# Mutations in a minibinder against PTS sorbitol transporter subunit IIA

A loop tyrosine, contacted from two helices of the starting minibinder, was the most distinctive residue of the site on the target, the PTS sorbitol transporter subunit IIA from Lachnospiraceae. All structures and binding outcomes described here were computed, and none came from an assay.

Target sequence: MKWNAVITETGSEVMGLLRASNQVDFRPNDRPTDLADYSVSYEGRPSEDLKKGDRIEIGSSSFRIVGLGANVNEKLQTRGTCTMNFSEKHTPATPDSIMLSGIGYPETCIKNGAKISVK

Starting binder sequence: SKRNLSGEEIERLAEEYAEQFRNMINEQLWNLVEKALPYVIEYLQQGGTDEEELKEVLRAVLREAPGVSRENIELVVSMLINIYRGVRSLQ

Structure prediction before any mutation:
Amino acid sequence: MKWNAVITETGSEVMGLLRASNQVDFRPNDRPTDLADYSVSYEGRPSEDLKKGDRIEIGSSSFRIVGLGANVNEKLQTRGTCTMNFSEKHTPATPDSIMLSGIGYPETCIKNGAKISVK
Amino acid sequence: SKRNLSGEEIERLAEEYAEQFRNMINEQLWNLVEKALPYVIEYLQQGGTDEEELKEVLRAVLREAPGVSRENIELVVSMLINIYRGVRSLQ
């Protein structure tokens, strides 16, 4: 498994950001942040790089990586942070963006206790 | 320990705190942050301490933007207050 994680906290502004920008920031729960209201905290850092075509399962939803920013893997492996973008667009929105496509409901599948997995 | 910040240092720090949000939001919301950030900077430079007073100023500025929803106004106000608090913590 490239990534086997659990969501431990969902910031109070995350759903507003998701509705407004189709994006959710993820960070590991192993250190404090002053941006906790704007991000999802998780436990279980990825062990391998992600690639275009991989599937990310979040709770009961499944998404395919259709675009991957140039900095995603470096930041995931060093800081554990990333941005997931659910707009269906393939061109990375930023160098840190994981562009996702799939029949899933990010507003409902992103919640405390949900599992994140990539095989 | 805290120290007195010059007006130029306040501006620089506020811009650095704002940059943390740039990759979290789309261009429309970023443009709103940029539109209202000077009011946060000015309030800090004047030594303003009342967050509710600042929020009302920011809401008034943001309501002038065409087509902006109340939900998005409050989201941007939240980010701007986070920036204000960040710079204040260094004073």

On binder helix 1, Gln20, Phe21 and Met24 gathered around target Leu35, and Asn23 reached target Gln23, Thr94 and Asp96. On helix 4, Glu71 paired with target Arg19, and Leu75 lay against target Glu13 and Leu17. The target's tyrosine, Tyr38, met binder Phe21, Ser78, Met79 and Asn82. Each mutation was made in the running best, initially this starting design, and judged against it.

## Helix 4 opposite target Glu13

The predicted effect of S78V was strongly unfavorable for binding. Binder Ser78 had hydrogen bonded to target Glu13 and Tyr38, with a further backbone bond to Tyr38, whereas the valine design could not be placed reliably. Valine lacks a hydroxyl and adds a branch, which probably suited this close polar contact poorly.

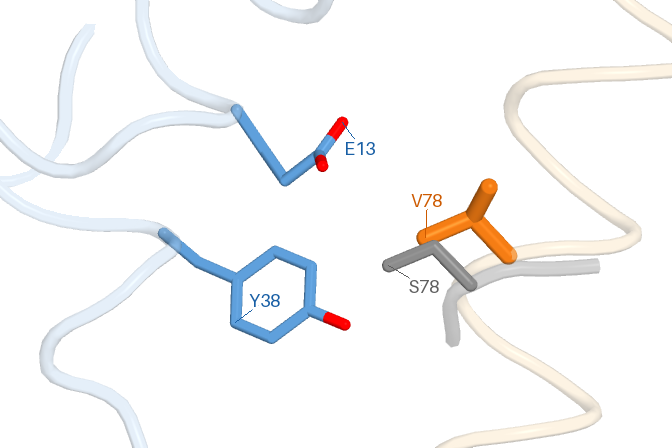
S78V beside target Glu13 and Tyr38, with the old side chain in gray, the new one in orange and target residues in blue. Dashes in these pictures mark polar contacts in a single prediction; the discussion ignores those that don't recur across predictions.

The binder was next altered by L75Y, and its modelled grip was greatly loosened. Binder Leu75 had rested on target Glu13 and Leu17, but tyrosine yielded no dependable binding arrangement. Its long, rigid ring may have been too large for the space against the target helix.

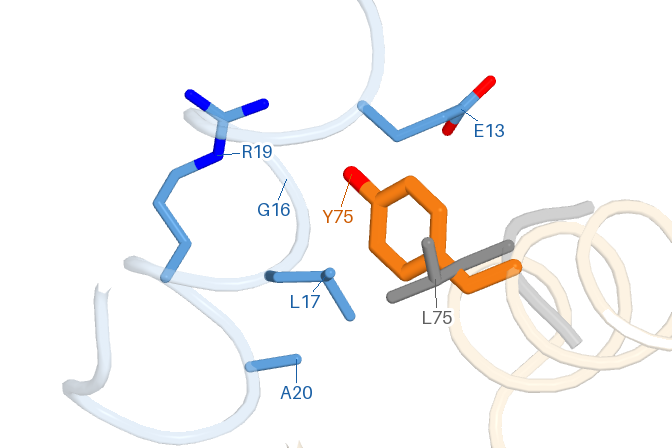
L75Y with target Glu13, Gly16, Leu17, Arg19 and Ala20.

## The end of helix 1

The N23F variant lost predicted affinity. Binder Asn23 had touched target Thr94 and made a backbone hydrogen bond to target Gln23 and a side-chain bond to Asp96. Phenylalanine lay against target Thr94 and Pro95 but made neither bond, so the added nonpolar surface apparently did not repay the polar losses.

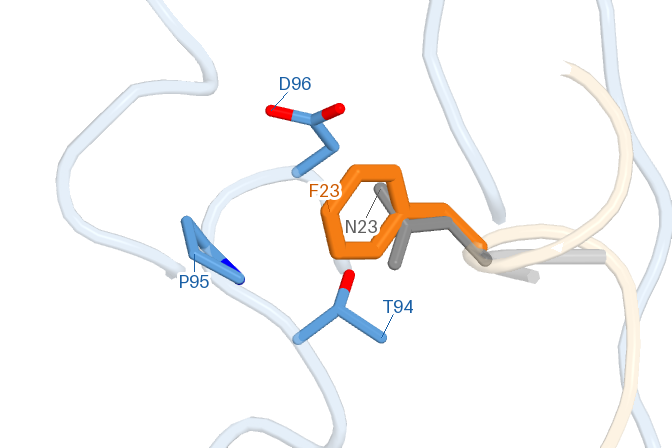
N23F with target Thr94, Pro95 and Asp96.

Turning to Q20W, this mutation was predicted to hurt binding. Tryptophan contacted target Leu35 as glutamine had, while binder Asn23 lost touch with target Thr94. The bulky indole found no new partner and may have displaced the end of the helix.

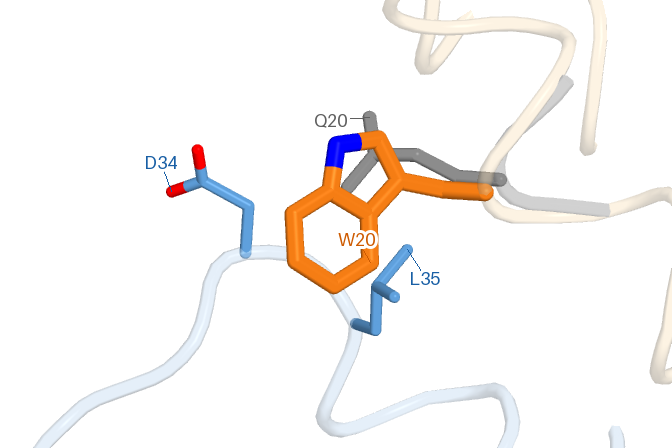
Q20W with target Asp34 and Leu35.

With M24G in place, the binder was predicted to fall far short of the running best. Binder Met24 had packed against target Asp25 and Leu35 and bonded through its backbone to target Gln23. No trustworthy complex emerged with glycine, which removed the side chain and may also have frayed the helix.

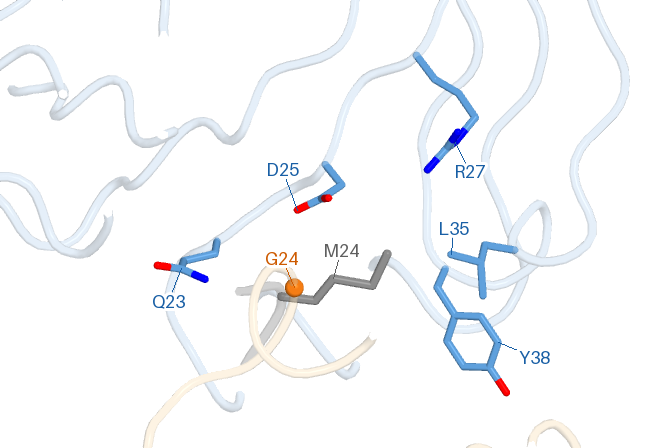
M24G laid onto the earlier design's pose, with target Gln23, Asp25, Arg27, Leu35 and Tyr38.

## Helix 4 near target Ala20

The computed effect of N72V was unfavorable for binding. Both asparagine and valine only grazed target Ala20, so the contacts did not explain the loss.

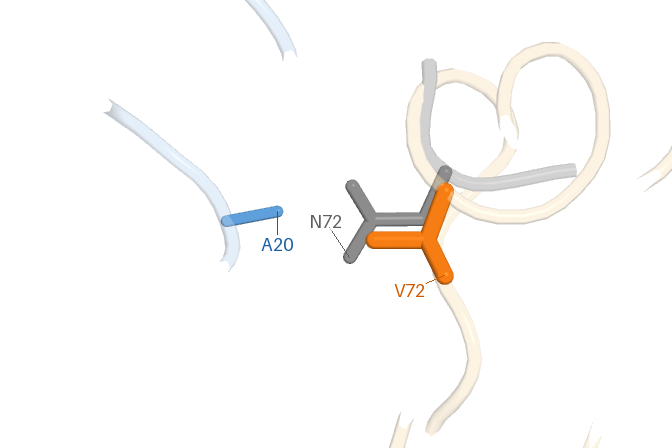
N72V with target Ala20.

Altering the binder by L75V loosened its predicted grip considerably. Valine kept the contact with target Leu17 but exchanged Glu13 for Gly16, and binder Asn23 lost its backbone bond to target Gln23 and its contact with Thr94. Together with L75Y, this suggested a space fitted to leucine, where a shorter side chain could disturb even the other helix.

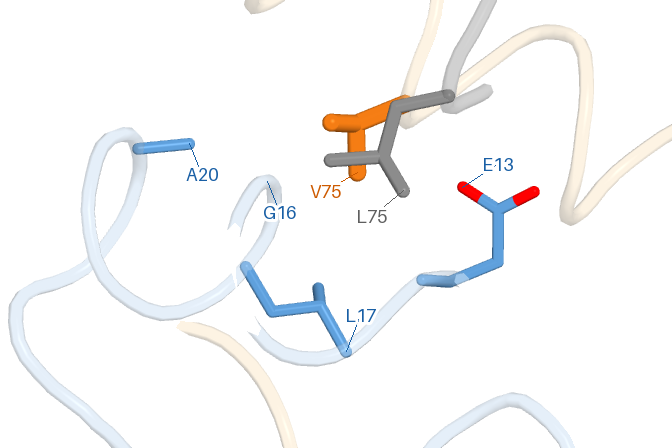
L75V with target Glu13, Gly16, Leu17 and Ala20.

## The rim of the interface and beyond

The Y17R variant gained predicted affinity. Binder Tyr17, on helix 1, had scarcely reached target Asp34, whereas arginine formed a salt bridge with it. A long, flexible, positively charged side chain plausibly suited this acidic loop residue better than a neutral ring. Y17R was carried forward in the running best.

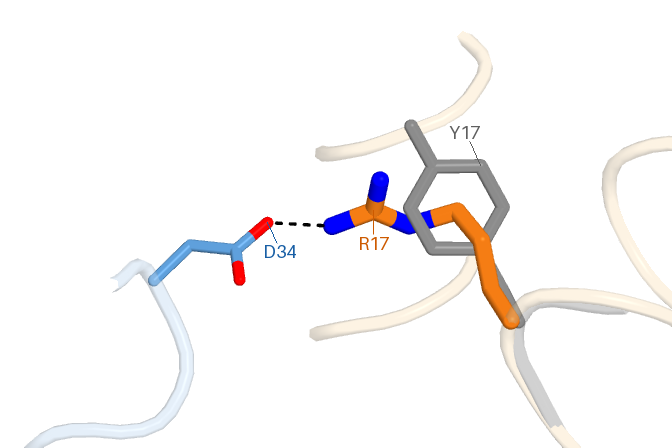
Y17R with target Asp34.

As for I81V, it did not appreciably change modelled binding. Neither residue at this helix 4 position made lasting contact with the target, and isoleucine was retained.

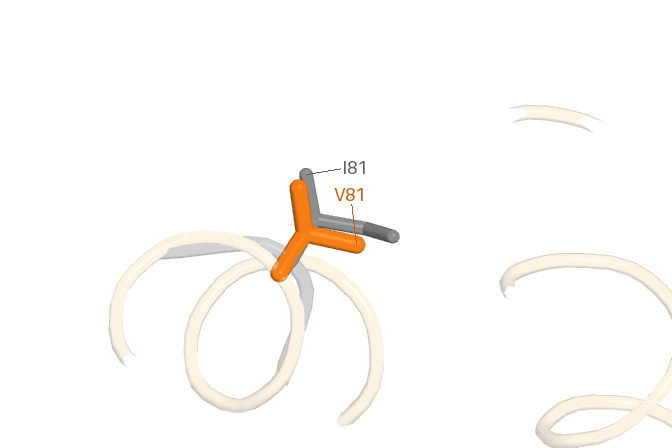
I81V, with no target residue close enough to be drawn.

With N23T in place, the binder appeared in the prediction to match the running best. There, binder Asn23 touched target Thr94 but no longer bonded to Asp96. Threonine gave up the Thr94 contact and kept the backbone bond to target Gln23, which was perhaps the more important interaction. The mutation was not adopted.

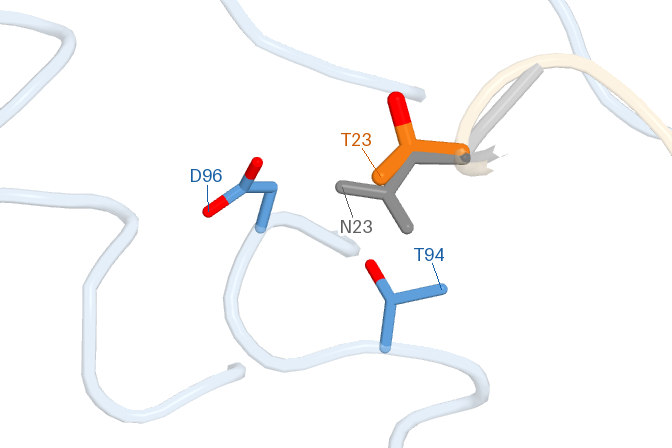
N23T with target Thr94 and Asp96.

The predicted effect of Q91M was neutral for binding. The binder's last residue had no persistent target partner as either glutamine or methionine, and the running best stood.

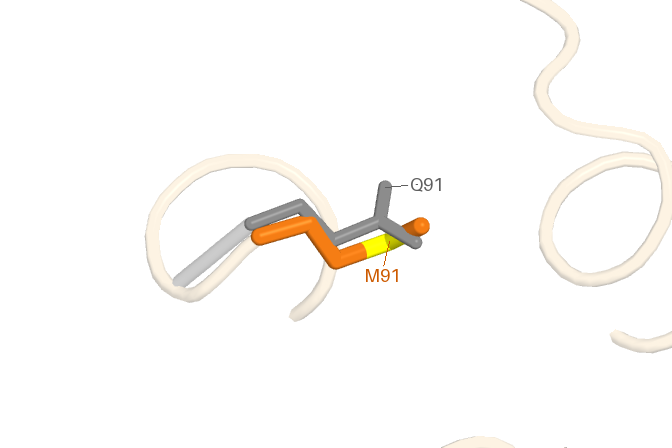
Q91M, with no target residue near enough to be shown.

## Helix 1 and the following loop

When the binder was altered by F21M, its computed grip loosened. Binder Phe21 had spanned target Leu35 and Tyr38. Methionine reached only Leu35, and binder Gln20 lost its own contact with that leucine. The broad aromatic ring was probably better shaped to cover both target residues.

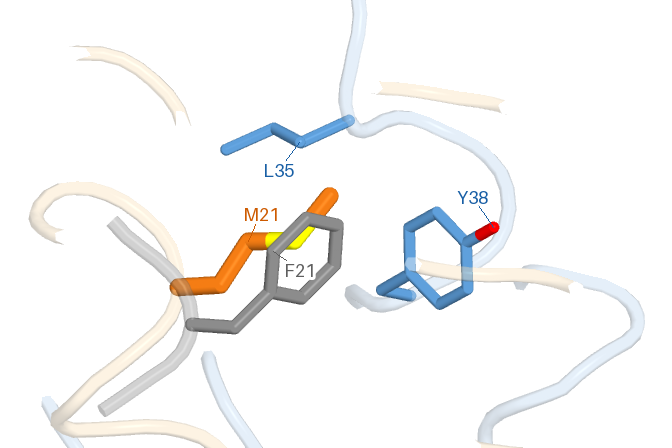
F21M with target Leu35 and Tyr38.

The N26P variant roughly kept its predicted affinity. In the loop, binder Asn26 had hydrogen bonded to the backbone of target Ala20 and, through its own backbone, to target Ser21. Proline simply rested against Ala20. Binder Met24 lost its packing with target Asp25 and Leu35, and binder Ser78 its bond to target Glu13, while binder Met79 gained a backbone bond to target Tyr38. That bond and a stiffer loop may have offset the losses. Proline was not carried forward.

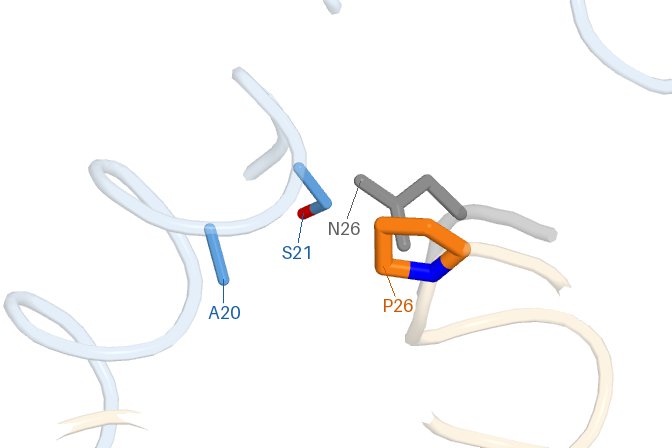
N26P with target Ala20 and Ser21.

Next came I25H, which was predicted to hurt binding severely. Binder Ile25 had only brushed target Leu17, Ser21 and Gln23, and histidine brushed Gln23 alone. However, binder Met24 and Met79 lost their packing against target Leu35 and Tyr38, respectively, and binder Asn26 lost its backbone bond to target Ser21. The nonpolar isoleucine may therefore have served to hold other interface residues in position.

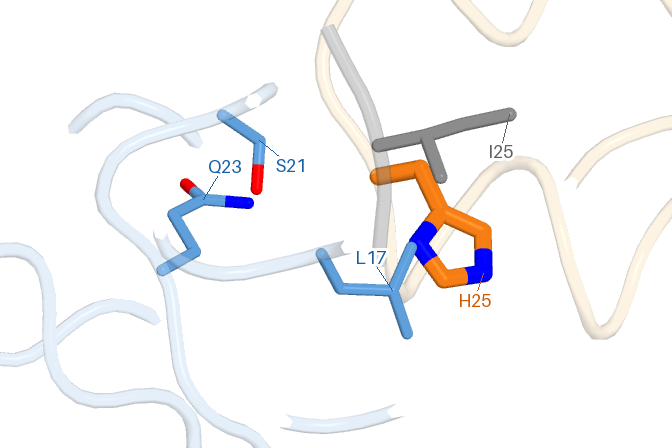
I25H with target Leu17, Ser21 and Gln23.

## Polar positions on helix 4

With E71S in place, the binder was expected to underperform the running best. The salt bridge from binder Glu71 to target Arg19 disappeared, and serine made no stable contact in its place, presumably for lack of both charge and reach.

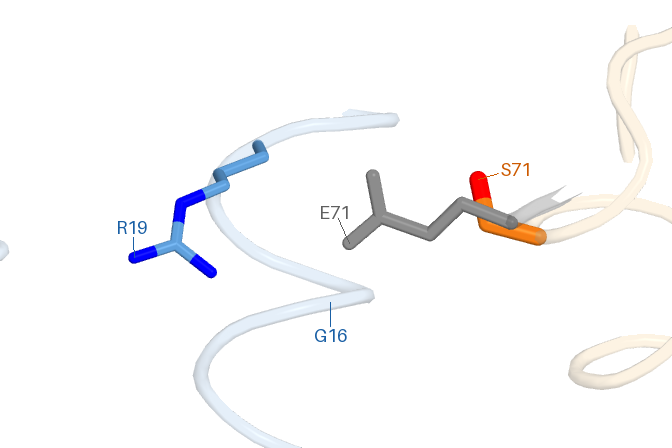
E71S with target Gly16 and Arg19.

The modelled effect of S78M was highly unfavorable for binding. Methionine kept the backbone bond to target Tyr38 but lost the hydroxyl bonds to Glu13 and Tyr38. Binder Met79 gained contact with target Leu17, yet binder Asn23, Glu71 and Leu75 parted from target Thr94, Arg19 and Glu13, respectively. As with valine, a larger nonpolar side chain seemed to keep helix 4 from seating well.

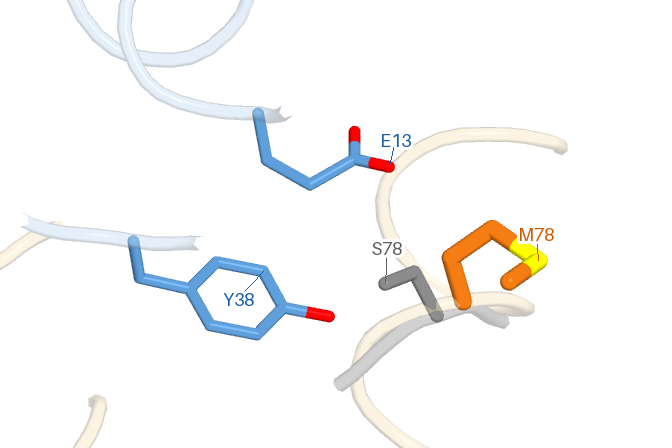
S78M with target Glu13 and Tyr38.

## Polar positions on helix 1

The Q20R variant gained computed affinity. Arginine preserved the contact with target Leu35 and added a salt bridge to target Asp34, although binder Met24 lost touch with Leu35. Unlike tryptophan, arginine offered a slender stem for the leucine and a positive tip for the aspartate, which probably explained the gain. Q20R joined Y17R in the running best.

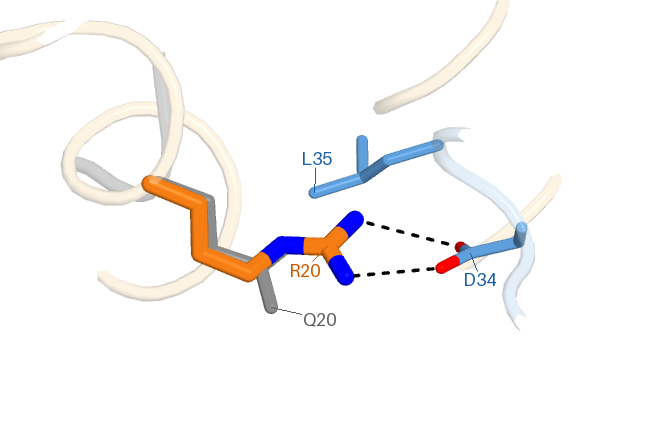
Q20R with target Asp34 and Leu35.

Revisited in this background, N23T again left predicted binding about the same. Threonine kept the backbone bond to target Gln23 and the contact with Thr94, but lacked the bond to target Asp96 that binder Asn23 had recovered. Binder Met24 regained contact with target Leu35. The Asp96 bond thus seemed dispensable, and the running best was unchanged.

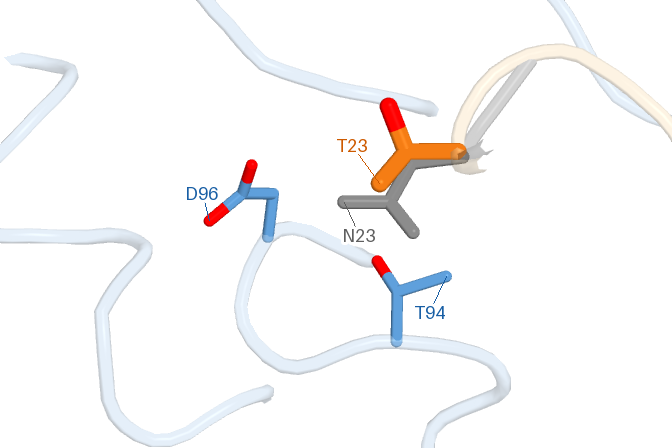
N23T beside target Thr94 and Asp96.

With N23H in place, the binder was predicted to outbind the running best. Histidine retained the backbone bond to target Gln23 and left Thr94 and Asp96 for target Asp25, a strand residue that it both hydrogen bonded to and packed against. Binder Met24 gained contact with target Tyr38, while binder Asn26 ceased to pack against target Ser21. The imidazole probably helped by combining a flat surface with the hydrogen bonding that phenylalanine lacked. N23H was kept.

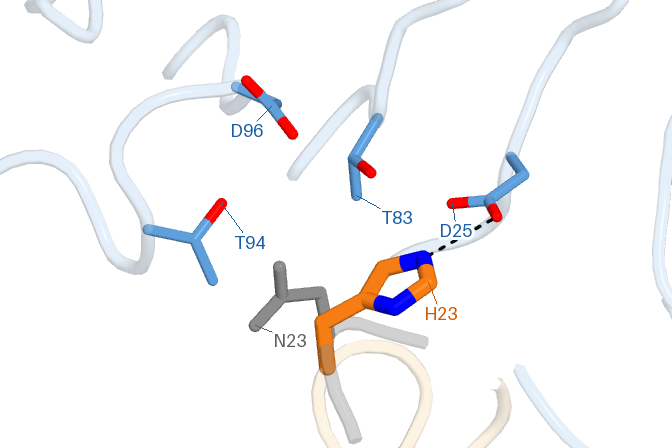
N23H with target Asp25, Thr83, Thr94 and Asp96.

## The whole interface

The best design overall was Y17R+Q20R+N23H. Its interface was modelled with confidence, and it was predicted to bind far better than the starting design.

Final binder sequence: SKRNLSGEEIERLAEERAERFRHMINEQLWNLVEKALPYVIEYLQQGGTDEEELKEVLRAVLREAPGVSRENIELVVSMLINIYRGVRSLQ

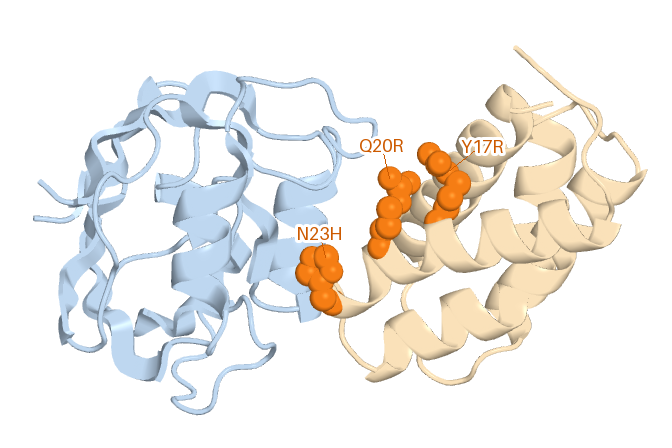
The whole final complex, with the target in pale blue, the binder in pale orange and the side chains of Y17R+Q20R+N23H as orange spheres.

The predictions favored a closely fitted center. On the binder, this meant an aromatic ring at position 21 across target Leu35 and Tyr38, leucine at 75 against target Glu13 and Leu17, and the small hydroxyl side chain of serine at 78 beside target Glu13 and Tyr38. They also favored keeping the nonpolar binder residues Met24 and Ile25, although each was compared with only one alternative. Binder Met79 and Asn82 contacted target Tyr38 as well but were never varied.

Around that center, the predictions favored complementary charges and hydrogen bonds: arginines at binder positions 17 and 20 for target Asp34, glutamate at 71 for target Arg19, and histidine at 23 for target Asp25, with the backbone bond to target Gln23 preserved. They disfavored tryptophan at binder position 20, phenylalanine at 23, larger nonpolar residues at 78, and either tyrosine or valine at 75. They also argued against treating lightly contacting positions as free to change, since the mutations at binder Ile25 and Asn72 both cost predicted affinity.